Target: Bacterial bifunctional deaminase-reductase C-terminal domain-containing protein, from Alphaproteobacteria: MTGAARPRVTLKLATSLDGRIALANGASQWITGPESRAEVHRMRAAHEAILTGIGTVLADNPRLTARPEGGCDRQPDVVIMDSRDRTPSDAAVFAEAGRSVTLVPHRDLARAVARYNTVMIEAGAQIAAAAIAADLVDRIEWFRAPVMLGGDGLPVVAALGLETLEAAPIFKRTGIRERGADLQESYERIR
Starting binder, a 63-residue minibinder: GLAVDDVFGHRRVTVTGRKGLRVIRLIPLPDNADDDEVQAELDRQAAAFARRARAIVDYHERQ

Predicted complex (target, then binder):
């Protein structure tokens, strides 16, 4: 028996039309609208754990709770990649009782999520890039708002270091849905 | 309470509060984890985290 099955990993992205997650000055709330945020709550309820990074915790202080219409019986666990032990003791993620918040003092995403069956990544560009580069991402859920932020805005995915187009990881679109003024596109990894 | 176990190549340290908040650290196990001095260092790191995690739990579960 080979042990636990590999986790299914969803990378959630929320961007402007031109693929940005924030202005150069860091302003980021709110790029996507309330209908997109409502769907994210339903998605959180459907995953065992939410993985984020210390950057997101420090910038947004998110609760990472699932509050879907109709409620839910459990909250996802939270995994925070925090190699330098910077998570504030009063971070909002700790306010939700009855779940686990795991602080990971290293950068190895695969090891951080290995214990779960399903994980959704809600993180910044560096973790998104690391997850893609490590070929951990099985599904992308991309929420795209009808605004332009410009090339000085922060990219949704940091450097992948690709030297040829043939090396680019490929995904197949499996769905498109409107979320208010935003567009949600679903993708599955082709290997 | 405090629970310590090894899982997925980590020493997992879990502090659980009365209201069910669990604060966890995954301390990576080095290649030489069977060394007594390495085990003593892992124990020191677990104890230090447990104190920090207790403070976190107490802050968020205070009445």
């Amino acid at each position: 028996m080979t042990g636990a099955a590999r986790p299914r990993v969803t990378l959630k992205l929320a961007t402007s039309l031109d693929g940005r997650i924030a202005l150069a000055n860091g302003a980021s709330q709110w790029i996507t609208g309330p209908e997109s945020r409502a769907e994210v709550h339903r998605m959180r309820a459907a995953h065992e754990a939410i993985l984020t990074g210390i950057g997101t915790v420090l910038a947004d202080n998110p609760r990472l709770t699932a509050r879907p219409e109709g409620g839910c019986d459990r909250q996802p666990d939270v995994v925070i990649m925090d190699s330098r032990d910077r998570t504030p003791s009063d971070a909002a993620v700790f306010a939700e009782a009855g779940r686990s918040v795991t602080l990971v003092p290293h950068r190895d995403l695969a090891r951080a999520v290995a214990r779960y069956n399903t994980v959704m990544i809600e993180a910044g560009a560096q973790i998104a890039a690391a997850a893609i580069a490590a070929d951990l991402v099985d599904r992308i859920e991309w929420f795209r708002a009808p605004v332009m932020l410009g090339g000085d805005g922060l990219p949704v995915v940091a450097a992948l270091g690709l030297e040829t187009l043939e090396a680019a990881p490929i995904f197949k679109r499996t769905g498109i849905r409107e979320r208010g003024a935003d567009l949600q596109e679903s993708y599955e990894r082709i290997r | 309470g405090l629970a310590v176990d090894d899982v997925f190549g980590h020493r997992r340290v879990t502090v659980t509060g009365r209201k069910g908040l669990r604060v966890i650290r995954l301390i990576p196990l080095p290649d030489n984890a069977d060394d007594d001095e390495v085990q003593a260092e892992l124990d020191r790191q677990a104890a230090a985290f447990a104190r920090r995690a207790r403070a976190i739990v107490d802050y968020h579960e205070r009445q």
Structures and outcomes alike are computed, not measured: whether a substitution strengthens, weakens or preserves binding is a model's judgement throughout.

The first round makes one substitution, Pro28 to Tyr. Pro28 ends the binder's third strand, where it rests against the target's His106. Should the binder carry Tyr28, its affinity for the target is predicted to fall. The model gives no trustworthy placement for the tyrosine, so its contacts cannot be read. One plausible factor is the loss of proline's stiffness at the strand's end. The template stays as it was.

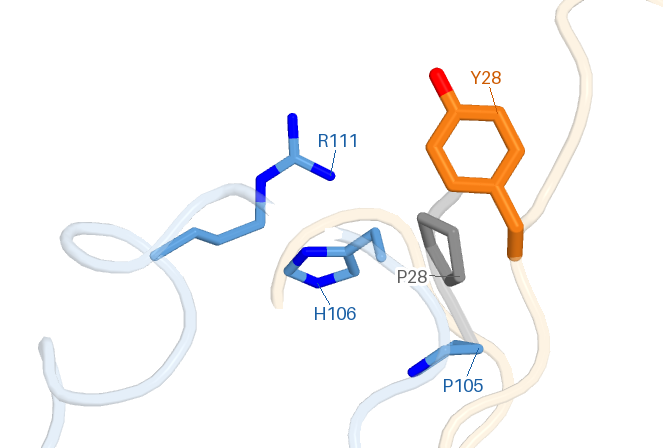
Close-up of Pro28 to Tyr, with the old side chain in gray, the new one in orange and target residues Pro105, His106 and Arg111 in blue. Dashes in these pictures mark polar contacts in a single prediction; the description keeps to bonds found in a majority of the models.

The next round pairs His10 to Phe with His60 to Arg. His10, on the binder's second strand, hydrogen-bonds to the target's His106 and lies against its Arg111. His60, near the end of the binder's helix, hydrogen-bonds to the backbone of the target's Ser89 and touches Asp90 and Phe94. Carrying Phe10 and Arg60, the complex appears far less stable than the template in the model. Neither new side chain is placed reliably. Phenylalanine cannot replace the side-chain hydrogen bond of His10, which may contribute, but the pair is not separated. Neither substitution is kept.

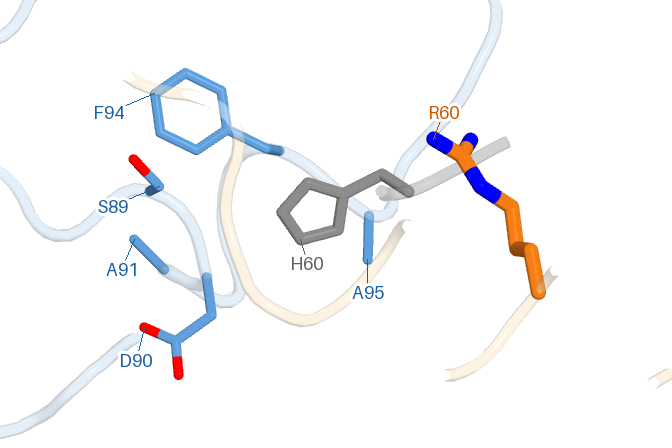
Close-up of His60 to Arg, laid onto the earlier design's pose, with target residues Ser89, Asp90, Ala91, Phe94 and Ala95.

Four substitutions come together here: Phe8 to Tyr, Ile24 to Leu, Leu26 to Lys and Leu29 to Met. Phe8 sits in a binder loop against the target's Ala114 and Arg115. Ile24 and Leu26, on the third strand, both touch Thr102; their backbones bond to the target strand, Ile24 at Val101 and Leu26 at Leu103, with Ile24 also reaching Leu103. Leu29, in a loop, only grazes Arg111. The interface after these changes is plausibly much less stable, by prediction. None of the four gets a dependable position. Putting a charge in place of greasy Leu26 is one possible cause among several. The template is unchanged.

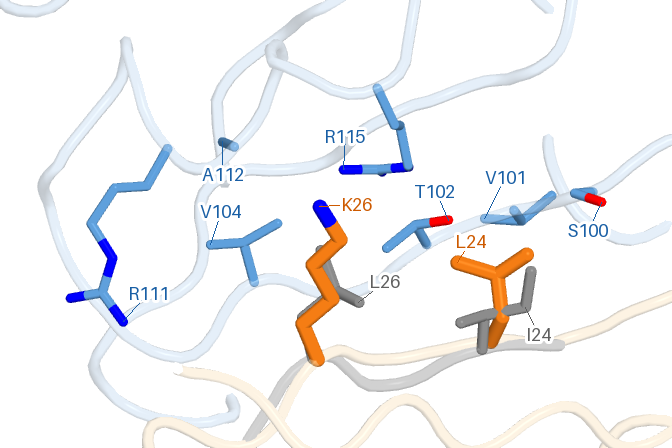
Close-up of Leu26 to Lys and Ile24 to Leu, laid onto the earlier design's pose, with target residues Ser100, Val101, Thr102, Val104, Arg111, Ala112 and Arg115.

Now Leu26 to Phe is combined with Arg52 to Gln. Leu26 has the contacts just described. Arg52, on the binder's helix, forms a salt bridge with the target's Asp85 and a hydrogen bond to the backbone of Thr87. Tagged Leu26 to Phe and Arg52 to Gln, the binder is now expected to bind the target less readily. The new contacts are unresolved. Glutamine is uncharged and cannot keep the salt bridge, a likely cost, though the larger Phe26 may matter too. Both substitutions are dropped.

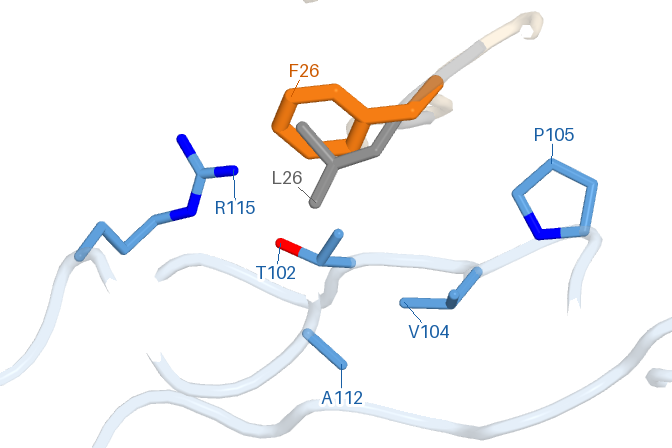
Close-up of Leu26 to Phe, with target residues Thr102, Val104, Pro105, Ala112 and Arg115.

This round changes Gly20 to Glu, Leu21 to Met, Pro28 to Asn and His60 to Tyr. Gly20 opens the stretch of the third strand that pairs with the target, bonding backbone to backbone with Gly98. Its neighbor Leu21 presses on Phe94. Pro28 touches His106, and His60 holds its place by Ser89, Asp90 and Phe94. Should the binder carry all four, its affinity is predicted to fall steeply. No replacement is positioned with confidence, and the contacts cannot say which one does the harm. The template remains.

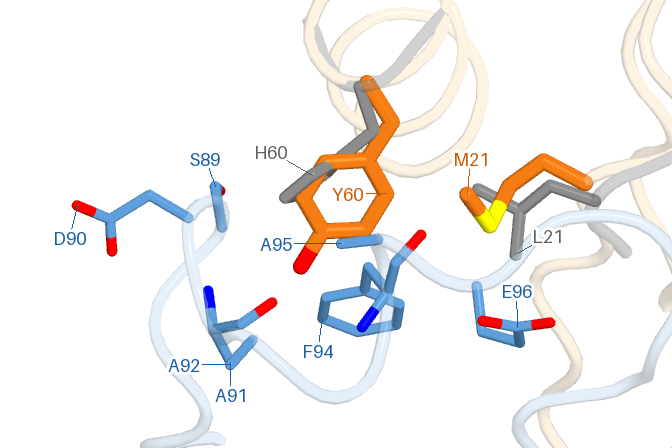
Close-up of His60 to Tyr and Leu21 to Met, laid onto the earlier design's pose, with target residues Ser89, Asp90, Ala91, Ala92, Phe94, Ala95 and Glu96.

A single substitution follows, Leu21 to Lys, at the strand position facing the target's Phe94. Carrying Lys21, the complex appears far less stable than the template, as modelled. The lysine has no reliable pose. Because this change stands alone, the loss belongs to it: a charged side chain probably makes a poor partner for an aromatic ring that leucine covers with a greasy one. Leu21 stays.

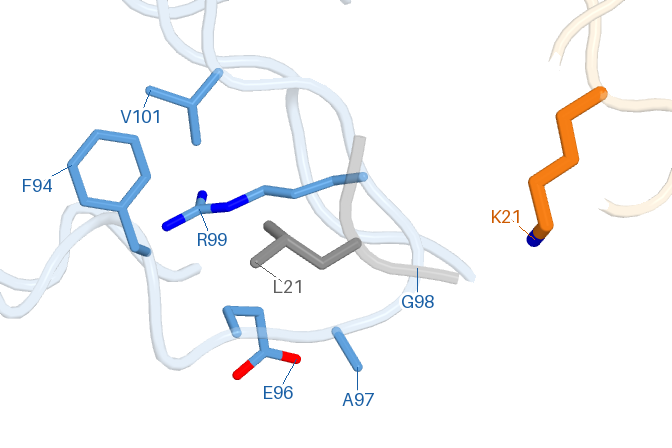
Close-up of Leu21 to Lys, laid onto the earlier design's pose, with target residues Phe94, Glu96, Ala97, Gly98, Arg99 and Val101.

Another lone substitution, Ile24 to Lys, falls three residues along the same strand. Ile24 touches the target's Thr102 while its backbone bonds to Val101 and Leu103. The interface after Ile24 to Lys is plausibly far more stable, by prediction. Lys24 keeps the backbone bonds and the Thr102 contact, and adds packing on Ser100 and a hydrogen bond to it. The likely reason is polarity: lysine suits a serine and a threonine better than isoleucine does, even with the like charge of the target's Arg115 close by. Lys24 is carried forward in a new template.

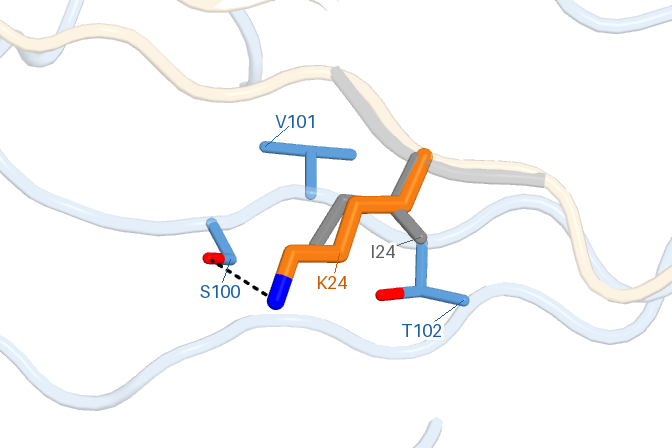
Close-up of Ile24 to Lys, with target residues Ser100, Val101 and Thr102.

Onto that template go Lys19 to Glu, Phe49 to Tyr, Ile56 to Leu and Tyr59 to Phe. Lys19, in a loop, lightly meets Ala97 and Gly98. The other three are on the helix: Phe49 brushes Leu103, Ile56 packs against Ser89 and Phe94, and Tyr59 lies on Asp90. Tagged with these four, the binder is now predicted to bind the target much less readily. The model settles on no clear pose for any of them, so the loss cannot be assigned. Lys24 stays in the template; these four do not enter it.

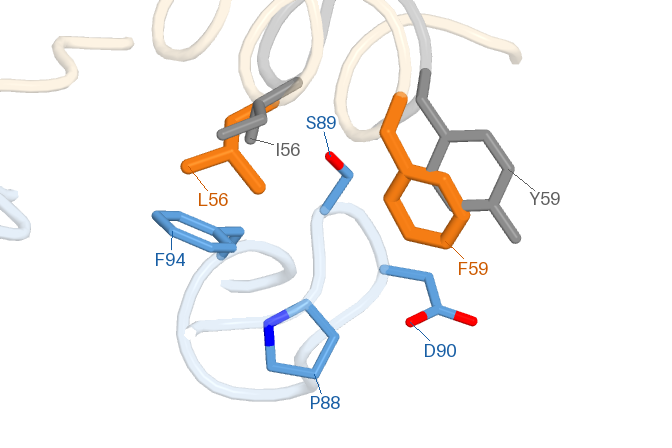
Close-up of Ile56 to Leu and Tyr59 to Phe, laid onto the earlier design's pose, with target residues Pro88, Ser89, Asp90 and Phe94.

Here His10 to Asp is joined by Lys19 to Arg. His10 still hydrogen-bonds to His106 and packs on it and on Arg111; Lys19 still makes only light contact with Ala97 and Gly98. Should the binder carry Asp10 and Arg19, its affinity is predicted to rise plainly. Asp10 keeps the hydrogen bond to His106 and forms a salt bridge with Arg111, while the backbone bond from the binder's Gly9 to Arg111 disappears. Arg19 touches what Lys19 did. Opposite charges at Arg111 probably help, though the two changes are not tested apart. Both join the template.

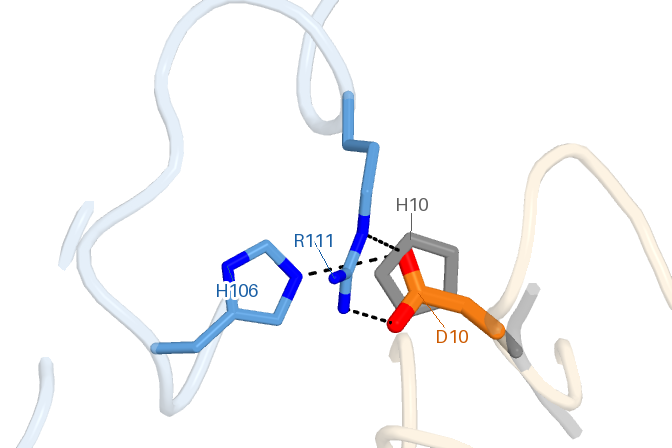
Close-up of His10 to Asp, with target residues His106 and Arg111.

The following round trims four side chains: Val7 to Ala, Phe8 to Ser, Leu26 to Ala and Tyr59 to Asn. Val7, on the first strand, barely reaches Arg115. Phe8 now packs on Met1, Ala114 and Arg115, Leu26 on Thr102 and Val104, and Tyr59 on Asp90. Carrying the four, the complex appears far less stable than the template, by computation. Ala26 keeps its backbone bond to Leu103 but loses the side-chain packing; Ser8 and Asn59 make only slight contact; and a salt bridge from the binder's Arg25 to Asp85 is gone. Lost contact surface is the probable reason, shared among the changes. All four are set aside.

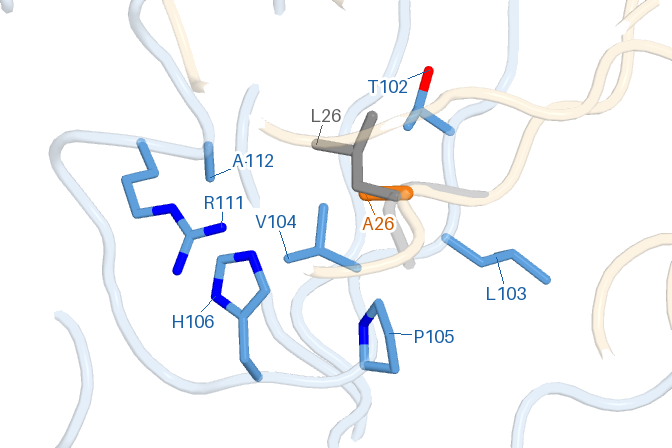
Close-up of Leu26 to Ala, with target residues Thr102, Leu103, Val104, Pro105, His106, Arg111 and Ala112.

Next come Phe8 to Met and Val23 to Glu. Phe8 packs on Met1, Ala114 and Arg115, and Val23, on the third strand, rests on Phe94. The interface after both substitutions is plausibly much less stable, according to the model. Neither side chain finds a dependable place. A negative charge where valine meets an aromatic ring is a likely problem, but Met8 may share the blame. The template keeps Phe8 and Val23.

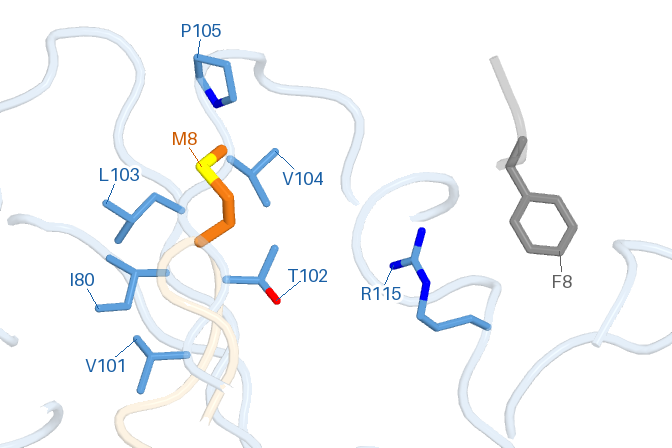
Close-up of Phe8 to Met, laid onto the earlier design's pose, with target residues Ile80, Val101, Thr102, Leu103, Val104, Pro105 and Arg115.

This round combines Arg19 to Glu, Leu21 to Ile, Arg25 to Phe and Ile56 to Lys. Arg19 lightly touches Ala97 and Gly98; Leu21 packs on Phe94; Arg25, on the third strand, bridges to Asp85 and lies on Pro105; Ile56 covers Ser89 and Phe94. Tagged with these substitutions, the binder is now expected to bind the target far less readily. Their poses are all uncertain. Lys56 puts a charge against Phe94, one plausible contributor out of four. The template does not change.

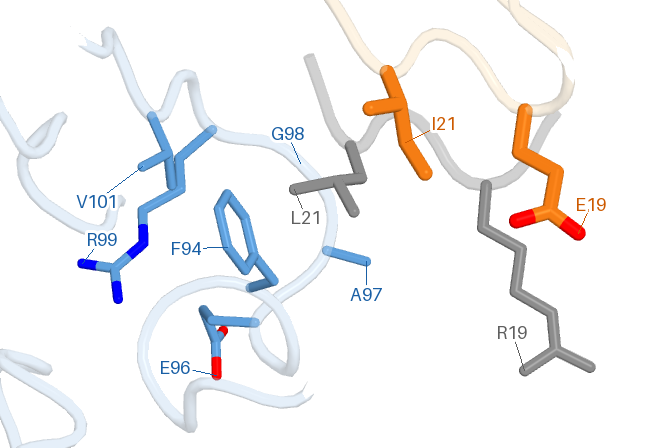
Close-up of Leu21 to Ile and Arg19 to Glu, laid onto the earlier design's pose, with target residues Phe94, Glu96, Ala97, Gly98, Arg99 and Val101.

Four more arrive together: Asp10 back to His, Arg22 to Gln, Arg25 to Tyr and Arg52 to Lys. Asp10 holds His106 and Arg111. Arg22, on the third strand, bonds through its backbone to Arg99 and Val101, packs on Arg99 and Ser100, and hydrogen-bonds to Ser100. Arg25 and Arg52 both form salt bridges with Asp85. Should the binder carry this set, its affinity is predicted to rise plainly. His10 recovers its earlier contacts, Gln22 keeps the backbone bonds, Tyr25 moves to Leu103, and Lys52 retains the bridge to Asp85. Gly9's bond to Arg111 returns, while Lys24 loses its hydrogen bond to Ser100. These mixed gains and losses don't explain the improvement. All four enter the template.

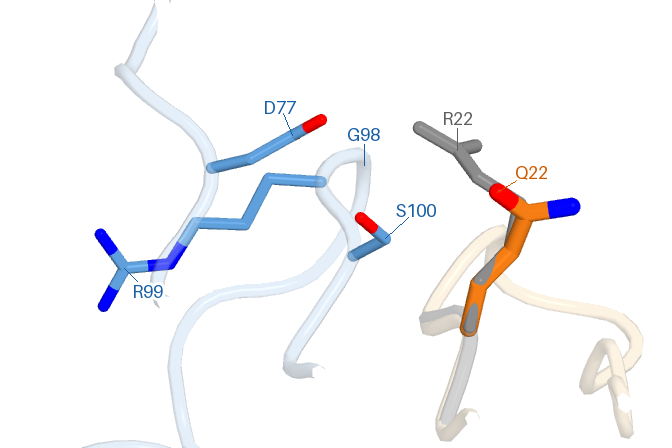
Close-up of Arg22 to Gln, with target residues Asp77, Gly98, Arg99 and Ser100.

On this template, the round tries Gly1 to Ser, Phe8 to Asp, Gln22 back to Arg and Leu29 to Ile. Gly1 has no steady target contact, Phe8 packs on Ala114 and Arg115, Gln22 packs on Ser100, and Leu29 grazes Arg111. Carrying them, the complex appears about as stable as the template in the prediction. Asp8 keeps only Ala114, whereas Arg22 regains Arg99 and the hydrogen bond to Ser100. The loss and the gain may offset each other. The template is retained.

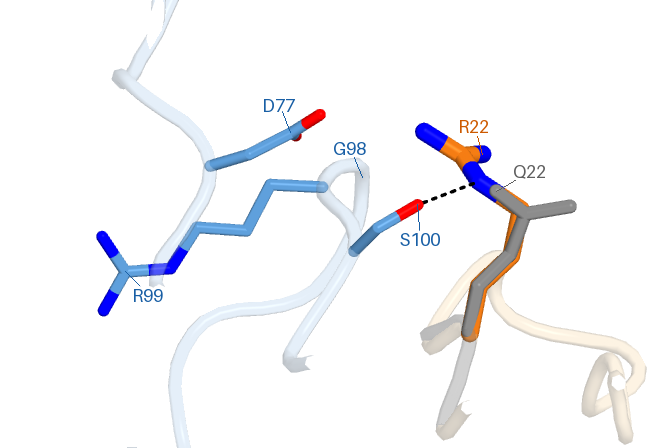
Close-up of Gln22 to Arg, with target residues Asp77, Gly98, Arg99 and Ser100.

The set is now Phe8 to Met, Gly20 to Tyr, Lys52 to Arg and Ile56 to Leu. Phe8 packs on Ala114 and Arg115, Gly20 pairs by backbone with Gly98, Lys52 bridges to Asp85, and Ile56 sits on Ser89 and Phe94. The interface after these substitutions is plausibly much less stable, by the model's estimate. No new side chain is confidently placed. Tyr20 adds bulk where glycine has no side chain, a possible cause that is not isolated. Nothing is carried forward.

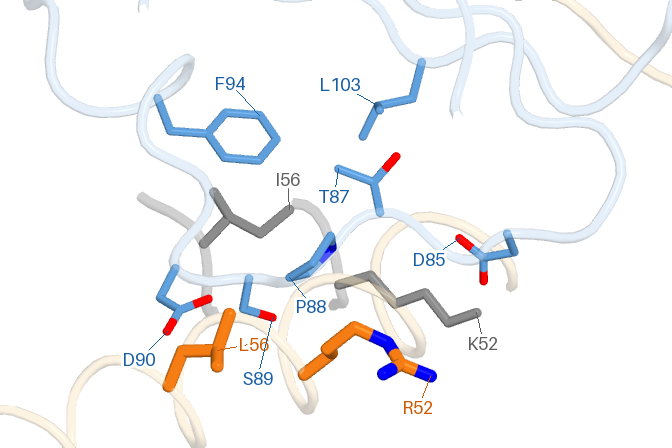
Close-up of Lys52 to Arg and Ile56 to Leu, laid onto the earlier design's pose, with target residues Asp85, Thr87, Pro88, Ser89, Asp90, Phe94 and Leu103.

Two helix positions change next, Ile56 to Val and Tyr59 to Gly. Ile56 packs on Ser89 and Phe94, Tyr59 on Asp90. Tagged Ile56 to Val and Tyr59 to Gly, the binder is now predicted to bind the target less readily. Val56 touches the same two residues, but Gly59 reaches nothing steadily. The missing tyrosine contact is the likelier cause, though the smaller Val56 is not cleared. Ile56 and Tyr59 remain.

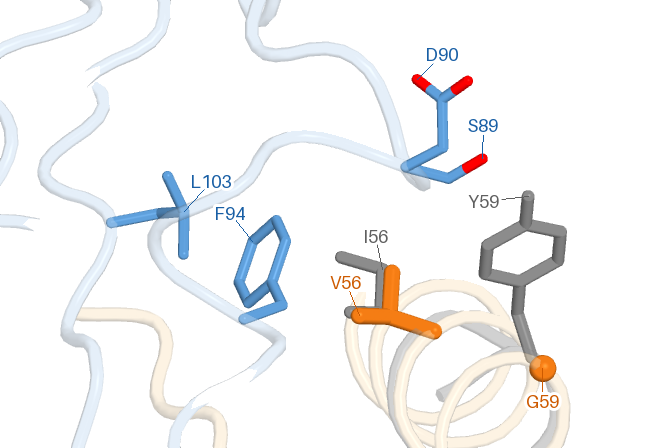
Close-up of Ile56 to Val and Tyr59 to Gly, with target residues Ser89, Asp90, Phe94 and Leu103.

Leu29 to Ile is now tried alone, in the loop that only skims the target's Arg111. Should the binder carry Ile29, its affinity is predicted to hold about steady. The isoleucine makes the same faint contact. Similar size and greasiness at the interface's margin probably leave little to change. The template keeps Leu29.

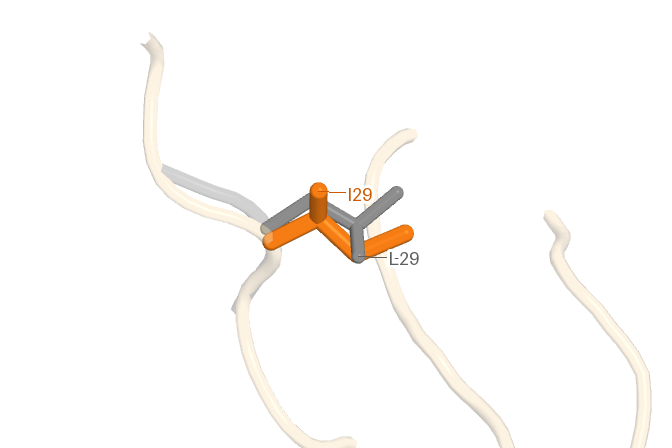
Close-up of Leu29 to Ile, where no target residue is close enough to be drawn.

This round takes Lys24 to Tyr, Leu26 to Phe, Leu29 to Arg and Tyr59 to Ala. Lys24 packs on Ser100 and Thr102, Leu26 on Thr102, and Tyr59 on Asp90, while Leu29 hardly meets Arg111. Carrying the four, the complex appears far less stable than the template, as computed. Tyr24 keeps its packing and backbone bonds, and Phe26 even adds Arg115. Ala59, however, has no steady contact, and Gln22 loses its backbone bond to Arg99. Those losses may contribute, but the drop is larger than the contacts readily explain. The template stands.

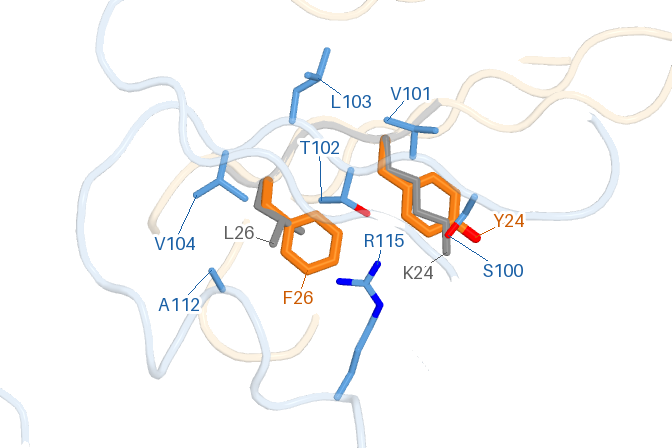
Close-up of Lys24 to Tyr and Leu26 to Phe, with target residues Ser100, Val101, Thr102, Leu103, Val104, Ala112 and Arg115.

The best design is therefore the template set in the round that returned His10. It differs from the start by Lys19 to Arg, Arg22 to Gln, Ile24 to Lys, Arg25 to Tyr and Arg52 to Lys, and is predicted to bind far better than the start.
Final binder: GLAVDDVFGHRRVTVTGRRGLQVKYLIPLPDNADDDEVQAELDRQAAAFARKARAIVDYHERQ

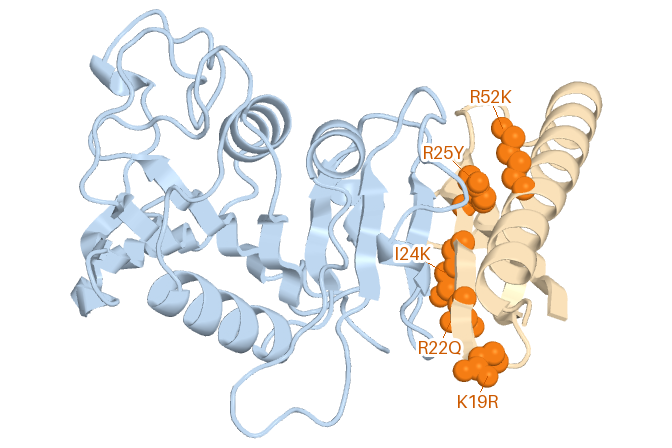
The whole final complex, with the target in pale blue, the binder in pale orange and the side chains that differ from the start as orange spheres.

What the predictions favor is a binder strand, residues 20 to 26, paired by backbone with the target's strand from Ser100 to Val104 and the loop just before it, with a helix covering Asp85, Ser89, Asp90 and Phe94. Phe94 wants greasy partners. Leu21 is the firmest case, since lysine there fails alone; Val23 and Ile56 fit the same pattern, but their replacements are tested only in company. Position 24 favors lysine beside Ser100 and Thr102, the clearest single gain.

Position 52 favors a positive charge facing Asp85; both arginine and lysine appear in good designs, and the uncharged glutamine appears only in a weaker pair. Position 10 favors a polar side chain able to reach His106 and Arg111, and histidine and aspartate both serve. Pro28 is best left alone, as tyrosine there costs affinity by itself. Leu26, Tyr59, His60 and Gly20 are also safer kept, with more doubt, because every replacement arrives in a losing group.

Some positions are forgiving. Leu29 accepts isoleucine, and position 22 seems to accept arginine or glutamine. Phe8 is ambiguous: tyrosine, serine and methionine sit in losing groups, yet aspartate sits in a neutral one. The main things to avoid are a charge against Phe94, the loss of the positive charge near Asp85, and several changes at once among the residues that already hold the target.